Designing a minibinder for an HTH dtxR-type domain-containing protein

How do two helices cover a surface where oily leucine, valine and methionine side chains lie among charged and polar ones? That is the problem posed by this site on an HTH dtxR-type domain-containing protein.

Target sequence: MADAQKPLTPSAIKYLLTLLELCQKDAGARCMDIAEQLRVTKPSVHSMIENLCAAGLAEKKKYGTVFLTPEGRMQAERYAVCCSLLRGRMQQTLGLNEEDARSAACAVLAQLPDAVPQMMERLSRGY

Starting binder: SAAATRAAIRLARRLVRLLTEQTAEYRAQRRRDGVATPQTRRDADNLIFISDFVIGYAKAQIKQVPPKSARILKRLLRQLQRLRAQVLAA

A model of the two together, with the target as the first chain:
């Protein structure tokens, strides 16, 4: 089934990347930890997590911890690679600090429907 | 959102400045030495790479912002596309 018909929002991408980081450090992520790292309210986290679960990218487990599904991890890893490459180029080329460059890179990739494929193609050519 | 609009304008303005500076440096090297250095070419390539994404982002934001902000972004976008073309033609 073609479940890639709906592009991810900038906010959804930020959540996926946050989950990828937190789950690598812990067995799962609590909504409180996500809220603290993204500096958003717990209701906002709960709403986005439900959206990600509905999209098959995340799941809630025992005691309210959140995990990435295999599809969610794959998507988060793709964006993490592309975001890291673009962030580095933005820091060096545009003179942005790391925080601003990360935010700009993620926003750019989220807003462009072809950004991930274009970035992956350039990576395959050694850029 | 207002934050996204400000970010798009800020990125576009910074890129306009950098492309302008790069074009000037390229032309100065050509006048002085007859050819641009490999480092200047690499810097230009990096700017072109980034400009593709910033131009796309600005186009997406134009559809979602107030008319005043859209006018600013359209002007910046025209400048970016012209400057990008100048770098590629060099």
């Amino acid at each position: 089934m073609a479940d890639a018909q709906k592009p991810l929002t900038p906010s959804a991408i930020k959540y996926l990347l946050t989950l990828l980081e937190l789950c690598q450090k812990d067995a799962g992520a609590r909504c409180m930890d996500i809220a603290e790292q993204l500096r958003v309210t717990k209701p906002s986290v709960h709403s986005m997590i439900e959206n990600l679960c509905a999209a098959g990218l995340a799941e809630k487990k025992k005691y309210g911890t959140v995990f990435l599904t295999p599809e969610g991890r794959m998507q988060a890893e793709r964006y993490a690679v592309c975001c890291s490459l673009l962030r580095g180029r933005m820091q060096q080329t545009l003179g942005l600090n790391e925080e601003d460059a990360r935010s700009a890179a993620c926003a750019v990739l989220a807003q462009l429907p072809d950004a991930v494929p274009q970035m992956m193609e350039r990576l395959s050519r050694g850029y | 959102s207002a934050a996204a609009t400000r970010a798009a304008i800020r990125l576009a303005r910074r890129l306009v400045r950098l492309l302008t500076e790069q074009t000037a440096e390229y032309r100065a090297q050509r006048r002085r030495d007859g050819v641009a250095t490999p480092q200047t070419r690499r810097d230009a390539d990096n700017l072109i790479f980034i400009s593709d994404f910033v131009i796309g982002y600005a186009k997406a934001q134009i559809k979602q912002v107030p008319p005043k902000s859209a006018r600013i972004l359209k002007r910046l976008l025209r400048q970016l596309q012209r400057l990008r073309a100048q770098v590629l033609a060099a």

The binder's first helix brings Leu11, Arg14 and Leu18 to the target, and its second brings Leu47, Phe49, Ile50, Asp52, Phe53 and Tyr57. Every residue named here with a number of 86 or higher is the target's, and the rest are the binder's. All structures and effects on binding are computed, not measured. Each round edits the working design, the best so far, and only improvements carry forward.

What does Gln61→His do to the strength of the complex? It weakens it, in the prediction. Gln61, on the second helix, only grazes the target's Gln111, yet with histidine the binder has no dependable placement. So faint a contact does not explain the loss.

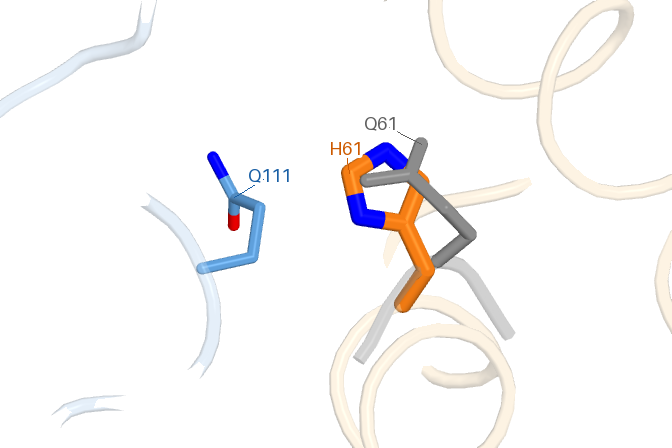
Gln61→His beside Gln111, with the old side chain gray, the new one orange and the target blue. These views use one predicted model apiece and draw its polar contacts as dashes; the text follows the consensus of the predictions, so the two can differ.

Would Phe49→Tyr with Ile50→Asp be a step backward? Yes, predicted binding worsens greatly, and the binder's position becomes uncertain. Ile50 nestles among the target's Arg89, Met90, Thr93 and Leu94. Burying a carboxylate there probably costs more than Arg89 can repay, though this round does not separate the edits.

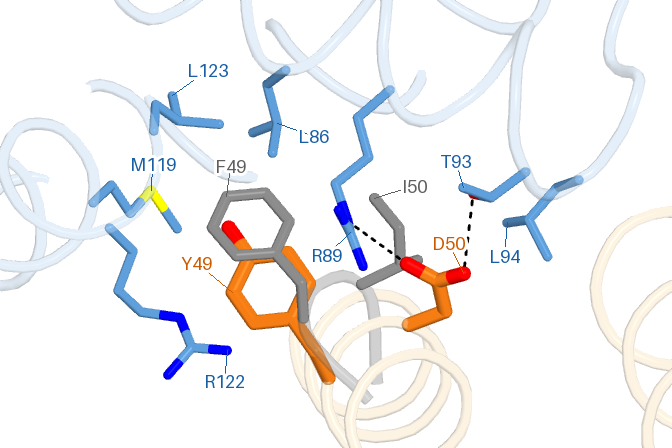
Phe49→Tyr and Ile50→Asp with the target's Arg89, Thr93, Leu94 and Met119.

Does Phe49→Tyr alone favour binding or disfavour it? It is predicted to favour it, and joins the working design. Phenylalanine meets the target's Arg89, Met119 and Arg122, while tyrosine keeps only Arg89. Its hydroxyl may suit a partly exposed spot, but the contacts show no clear reason. The result points to Asp50 as the previous round's problem.

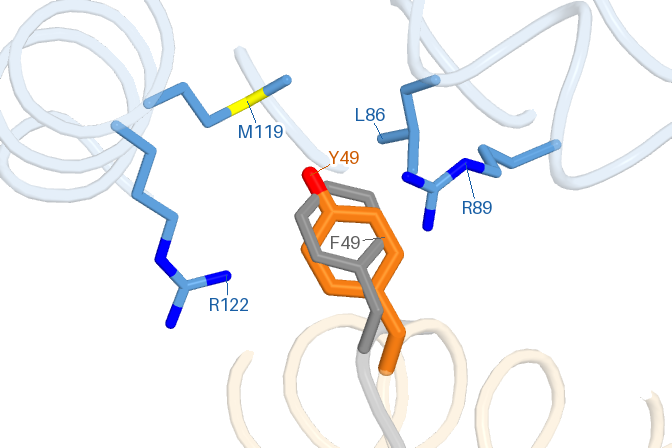
Phe49→Tyr with the target's Leu86, Arg89, Met119 and Arg122.

What do Leu18→Phe and Phe53→Asp do to the complex? They weaken it sharply in the model, leaving no reliable arrangement. Leu18 rests on the target's Leu94, and Phe53 sits among Leu86, Val108, Leu109, Ala115 and Met119. A charge likely suits that oily hollow poorly, and extra bulk at 18 may also hurt.

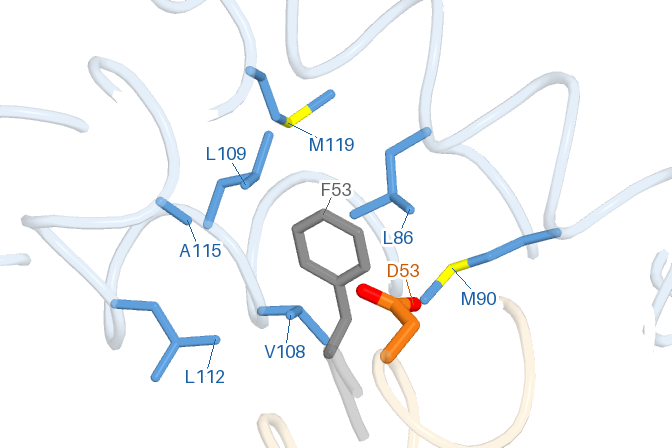
Phe53→Asp overlaid on the earlier pose, among the target's Leu86, Val108, Leu109 and Met119.

Would Leu15→Val, Asn46→His and Phe53→Arg set the binder back? Yes, computed binding is far worse, with no trustworthy placement. Leu15 only brushes the target's Leu94, as Asn46 does Arg89 and Thr93. Suspicion therefore falls mainly on Arg53, which brings another charge to the nonpolar hollow.

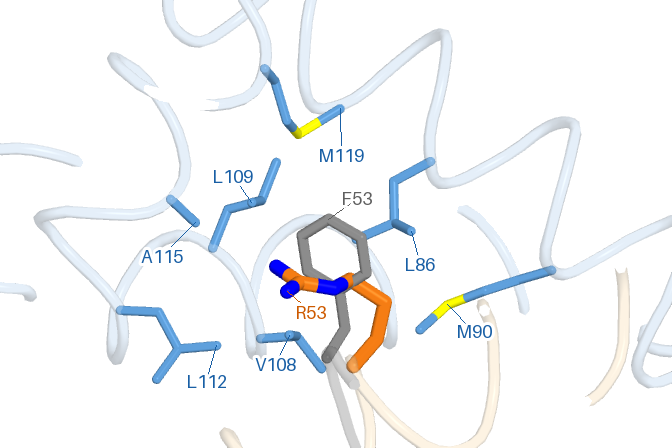
Phe53→Arg overlaid on the earlier pose, among the target's Leu86, Met90, Val108 and Met119.

Do Ala12→Val and Arg42→Thr favour binding or disfavour it? The prediction favours them, and both are kept. Neither position holds a lasting contact with the target before or after, and Ile50 loses touch with the target's Met90. The contacts do not explain the gain, which may involve how the binder's helices settle.

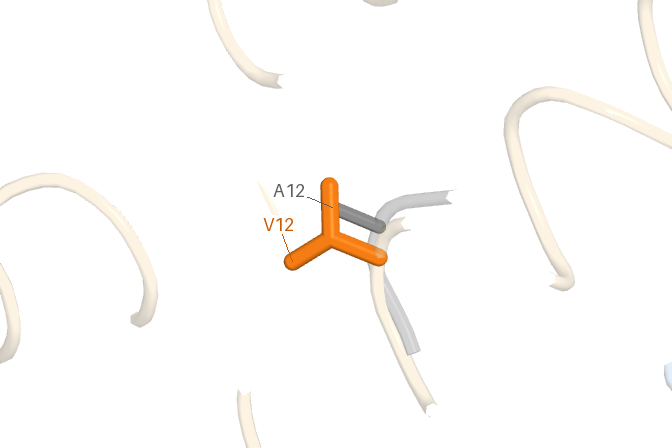
Ala12→Val, with no target residue near enough to draw.

What do Arg14→Pro and Tyr49→Asn do to the strength of the complex? Nothing notable is predicted, so neither stays. Proline gives up arginine's hydrogen bond to the target's Leu94 backbone and its contact with Leu94 and Leu96. Asn49 stays against Arg89 and adds a hydrogen bond to it. Elsewhere, Ile50 regains Met90 and Gln64 loses a hydrogen bond to Gln111. Gains and losses may cancel.

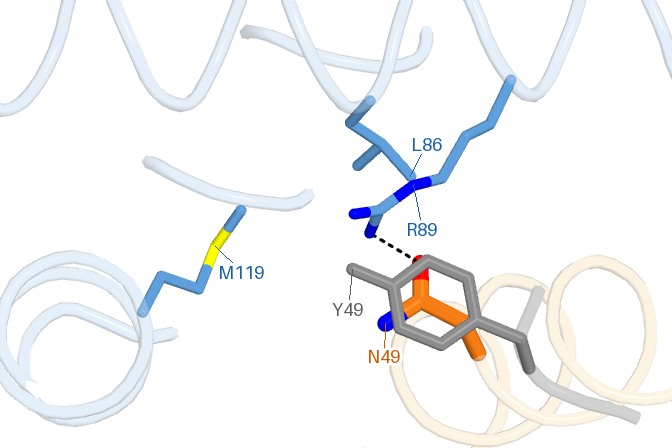
Tyr49→Asn with the target's Leu86, Arg89 and Met119.

Would Leu18→Val, Thr23→Val and Gln61→His be a step backward? No, a predicted step forward, and all three carry on. The smaller Val18 still reaches the target's Leu94, position 23 stays off the interface, and His61 lies against Gln111, which glutamine only skimmed. Ile50 also recovers Met90. Since His61 alone hurt earlier, its value seems to depend on its surroundings.

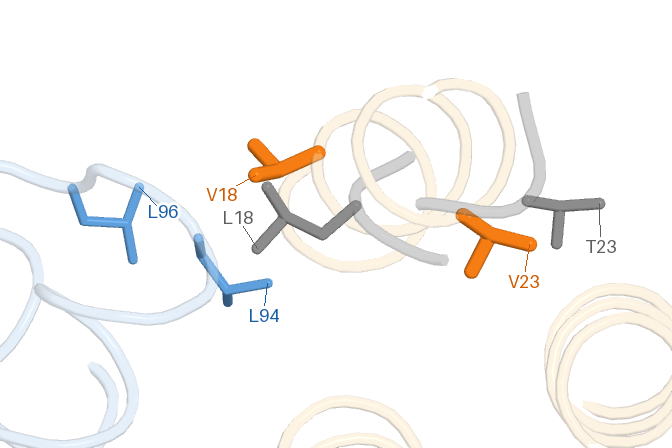
Leu18→Val and Thr23→Val with the target's Leu94 and Leu96, the old binder overlaid on the new pose.

Do Thr40→Asp and Phe53→Pro favour binding or disfavour it? They strongly disfavour it in the model. Position 40 has no regular target partner either way. Pro53 keeps the target's Met119 but loses Leu86, Val108 and Leu109, and contacts along the first helix rearrange. Proline probably leaves the hollow underfilled and, lacking a backbone NH, may distort the second helix.

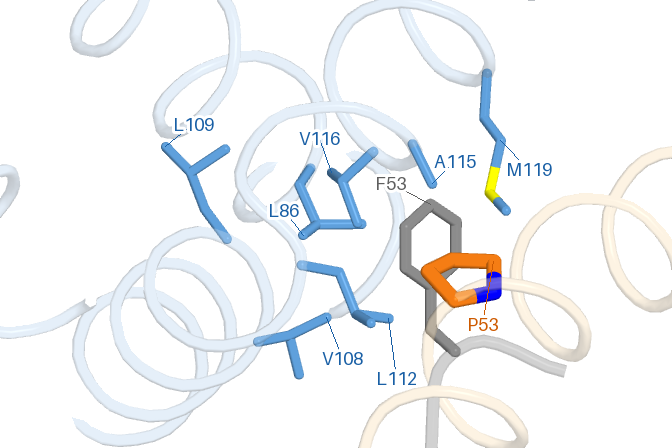
Phe53→Pro with the target's Leu86, Val108, Leu109 and Met119.

What do Val18→Pro, Leu19→Lys and Phe53→Ser do to the complex? They are expected to weaken it greatly, and no convincing fit emerges. Val18 and Leu19 both cover the target's Leu94, where a helix breaker and a charge seem poor substitutes. Serine offers little to the hollow, so both helices may lose their hold together.

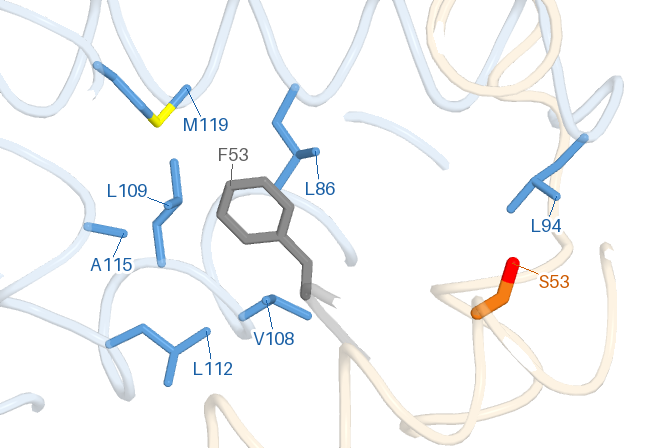
Phe53→Ser overlaid on the earlier pose, with the target's Leu86, Leu94, Val108 and Met119.

Would Gln22→Arg with Phe53→His be a setback? Yes, modelled binding worsens. Arg22 meets the target's Leu94 as glutamine did, but His53 retains only Leu86, losing Val108, Leu109 and Met119. The more polar ring probably suits these neighbours less well. A new hydrogen bond from Asn46 to Thr93 and contact between Tyr49 and Leu86 apparently fail to compensate.

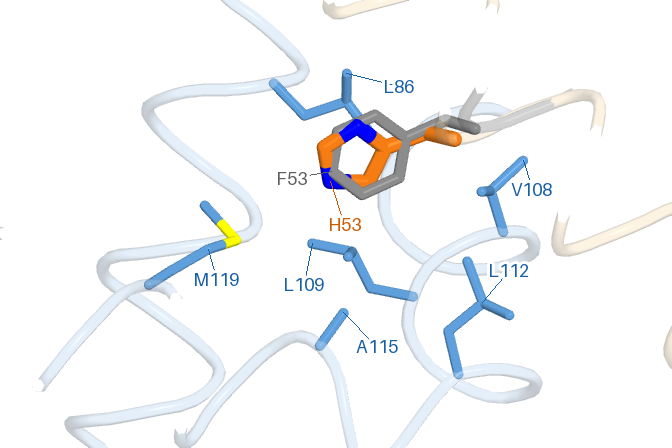
Phe53→His with the target's Leu86, Val108, Leu109 and Met119.

Do Tyr49→Phe, Ile50→Asn and Tyr57→Asn favour binding or disfavour it? They are predicted to disfavour it heavily, and the binder shifts on the target. Phe49 reaches beyond Arg89 to Leu86, Met90, Arg122 and Leu123. Asn50, however, loses Arg89 and Met90 while hydrogen bonding to Thr93, and Asn57 makes only glancing contacts where tyrosine covered Ala107, Val108 and Gln111. The small amides likely surrender too much nonpolar surface.

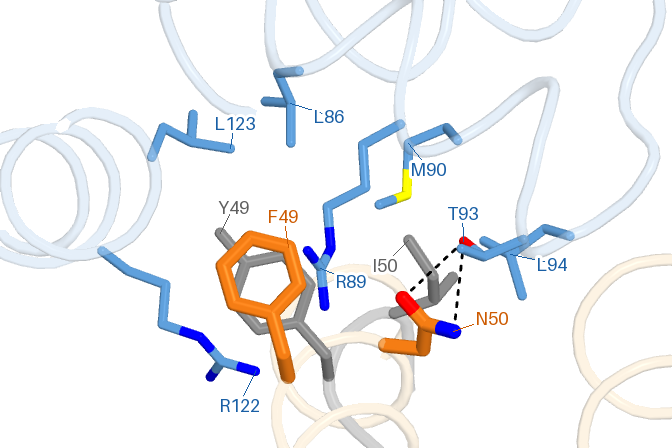
Tyr49→Phe and Ile50→Asn with the target's Leu86, Arg89, Met90, Thr93 and Leu94.

What do Tyr49→Phe and Phe53→Thr do to the strength of the complex? They strengthen it in the prediction, and both enter the working design. Thr53 keeps only the target's Met119, but Phe49 spreads across Leu86, Arg89, Met119, Met120 and Leu123, where tyrosine met just Arg89. The positions are about a helical turn apart, so a smaller residue at 53 may let a fully nonpolar ring at 49 take over as anchor. The credit belongs to the pair.

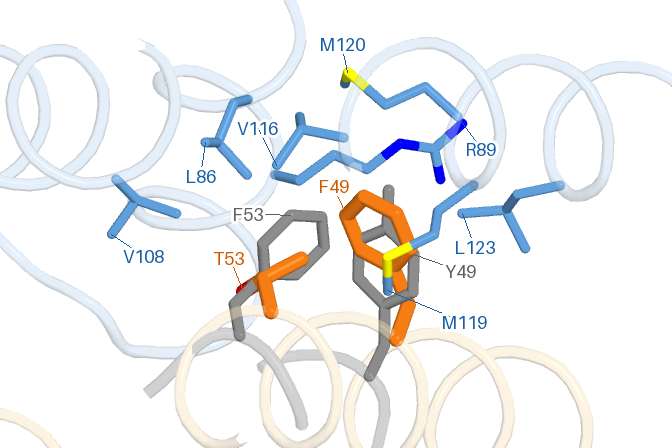
Tyr49→Phe and Phe53→Thr with the target's Leu86, Arg89, Met119, Met120 and Leu123.

Would Leu11→Tyr with Asp52→Leu be a step backward? Yes, a large one in computed binding, with the binder's placement left in doubt. Leu11 fits against the target's Ala104, where tyrosine may be too bulky. Asp52 scarcely reaches Met119, so leucine there could leave oily surface exposed. Either edit may be responsible.

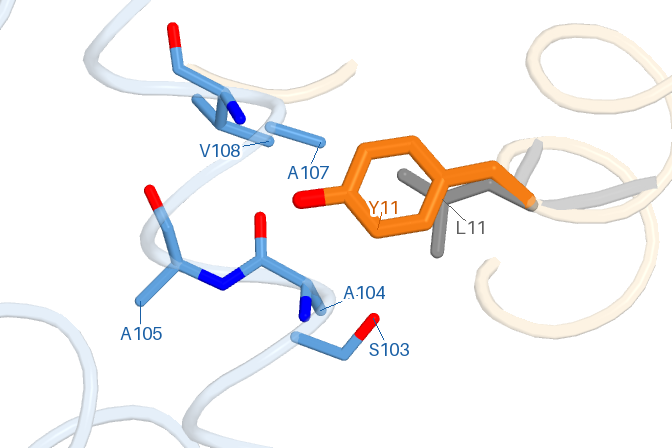
Leu11→Tyr overlaid on the earlier pose, near the target's Ala104, Ala107 and Val108.

Does Arg14→Lys favour binding or disfavour it? Neither, it seems from the prediction, and arginine stays. Lysine forms a salt bridge with the target's Asp100, which arginine only brushes in the working design. Such pairs often gain little, because water already stabilises both charges.

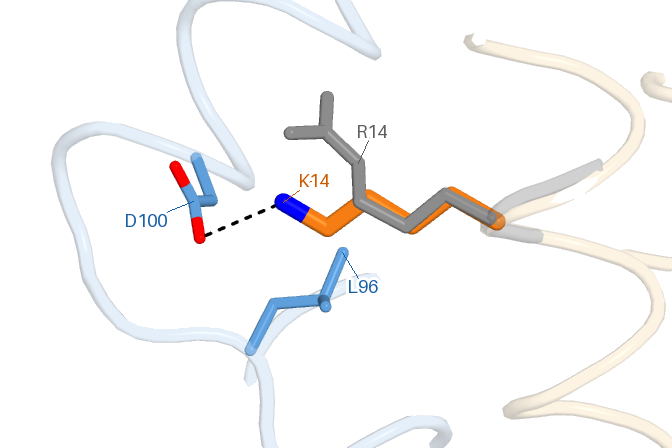
Arg14→Lys with the target's Leu96 and Asp100.

What do Leu15→Met and Leu47→Glu do to the complex? They weaken it in the model. Met15 meets the target's Leu94 more fully, and Arg14 gains hydrogen bonds to the backbone of Leu94 and Gly95. But Glu47 hardly reaches Thr93, where leucine rested, while Asn46 loses Thr93 and both Leu19 and Gln22 lose Leu94. The lost coverage probably outweighs the additions.

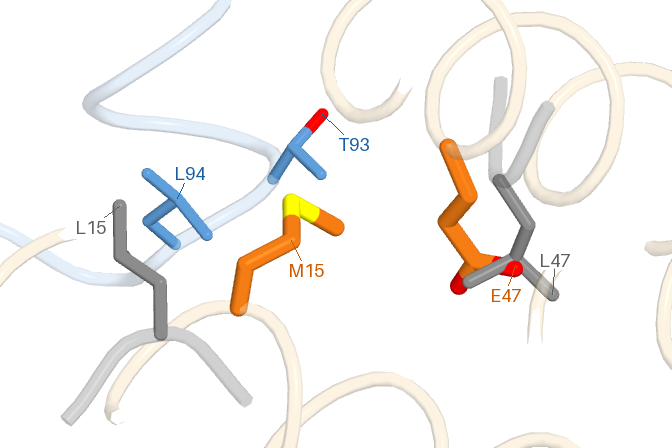
Leu15→Met and Leu47→Glu with the target's Thr93 and Leu94, the old binder overlaid on the new pose.

Would Leu15→Lys with Asn46→Asp set the binder back? Yes, predicted binding falls steeply, and no secure arrangement remains. Asn46 hydrogen bonds to the target's Arg89 and rests against Thr93, while Leu15 sits at the fringe of Leu94 and Leu96. Although aspartate could pair with Arg89, shielding either new charge from water may be costly.

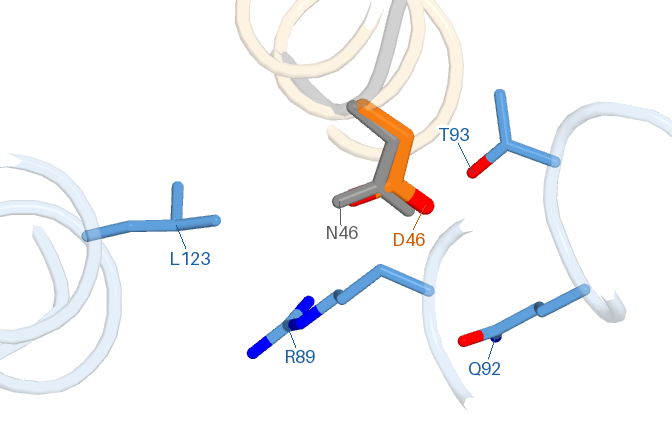
Asn46→Asp overlaid on the earlier pose, with the target's Arg89, Gln92, Thr93 and Leu123.

The best design is the one reached with Tyr49→Phe and Phe53→Thr. It is predicted to bind far better than the start, through a confidently modelled interface. It carries Ala12→Val, Leu18→Val, Thr23→Val, Arg42→Thr, Phe53→Thr and Gln61→His, with position 49 back at phenylalanine.

Final binder: SAAATRAAIRLVRRLVRVLTEQVAEYRAQRRRDGVATPQTRTDADNLIFISDTVIGYAKAHIKQVPPKSARILKRLLRQLQRLRAQVLAA

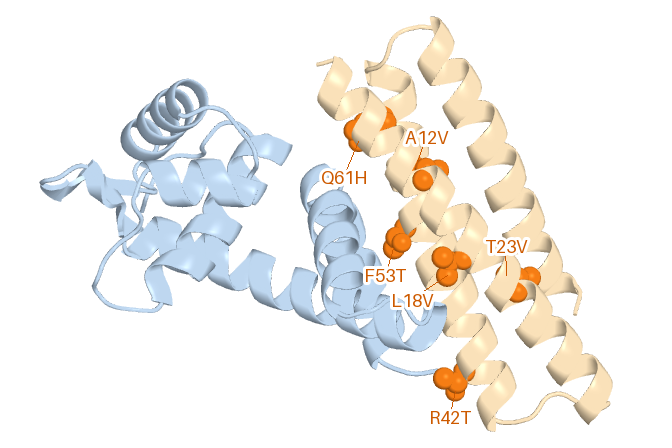
The final complex, with the target pale blue, the binder pale orange and side chains that differ from the start as orange spheres.

For this target, the predictions favour a largely nonpolar second helix: Ile50 against the target's Met90, Thr93 and Leu94, Leu47 against Thr93, and the broad ring of Tyr57 over Ala107, Val108 and Gln111. They also favour a phenylalanine on the patch around Leu86 and Met119, supplied from position 53 or, better here, from 49 with threonine at 53. On the first helix, they favour moderately sized aliphatic side chains, with Leu11 at Ala104 and with Val18 and Leu19 joining Gln22 around Leu94. Polar partners suit the edges, where Asn46 hydrogen bonds to Arg89 and His61 to Gln111.

The predictions disfavour designs with charges at 50 or 53, new charges at 15, 19, 46 or 47, proline at 18 or 53, small amides at 50 and 57, or a large ring at 11. These warnings come from combined edits, so the general lesson is firmer than any one of them: keep the target's oily surface covered, and judge neighbouring side chains together.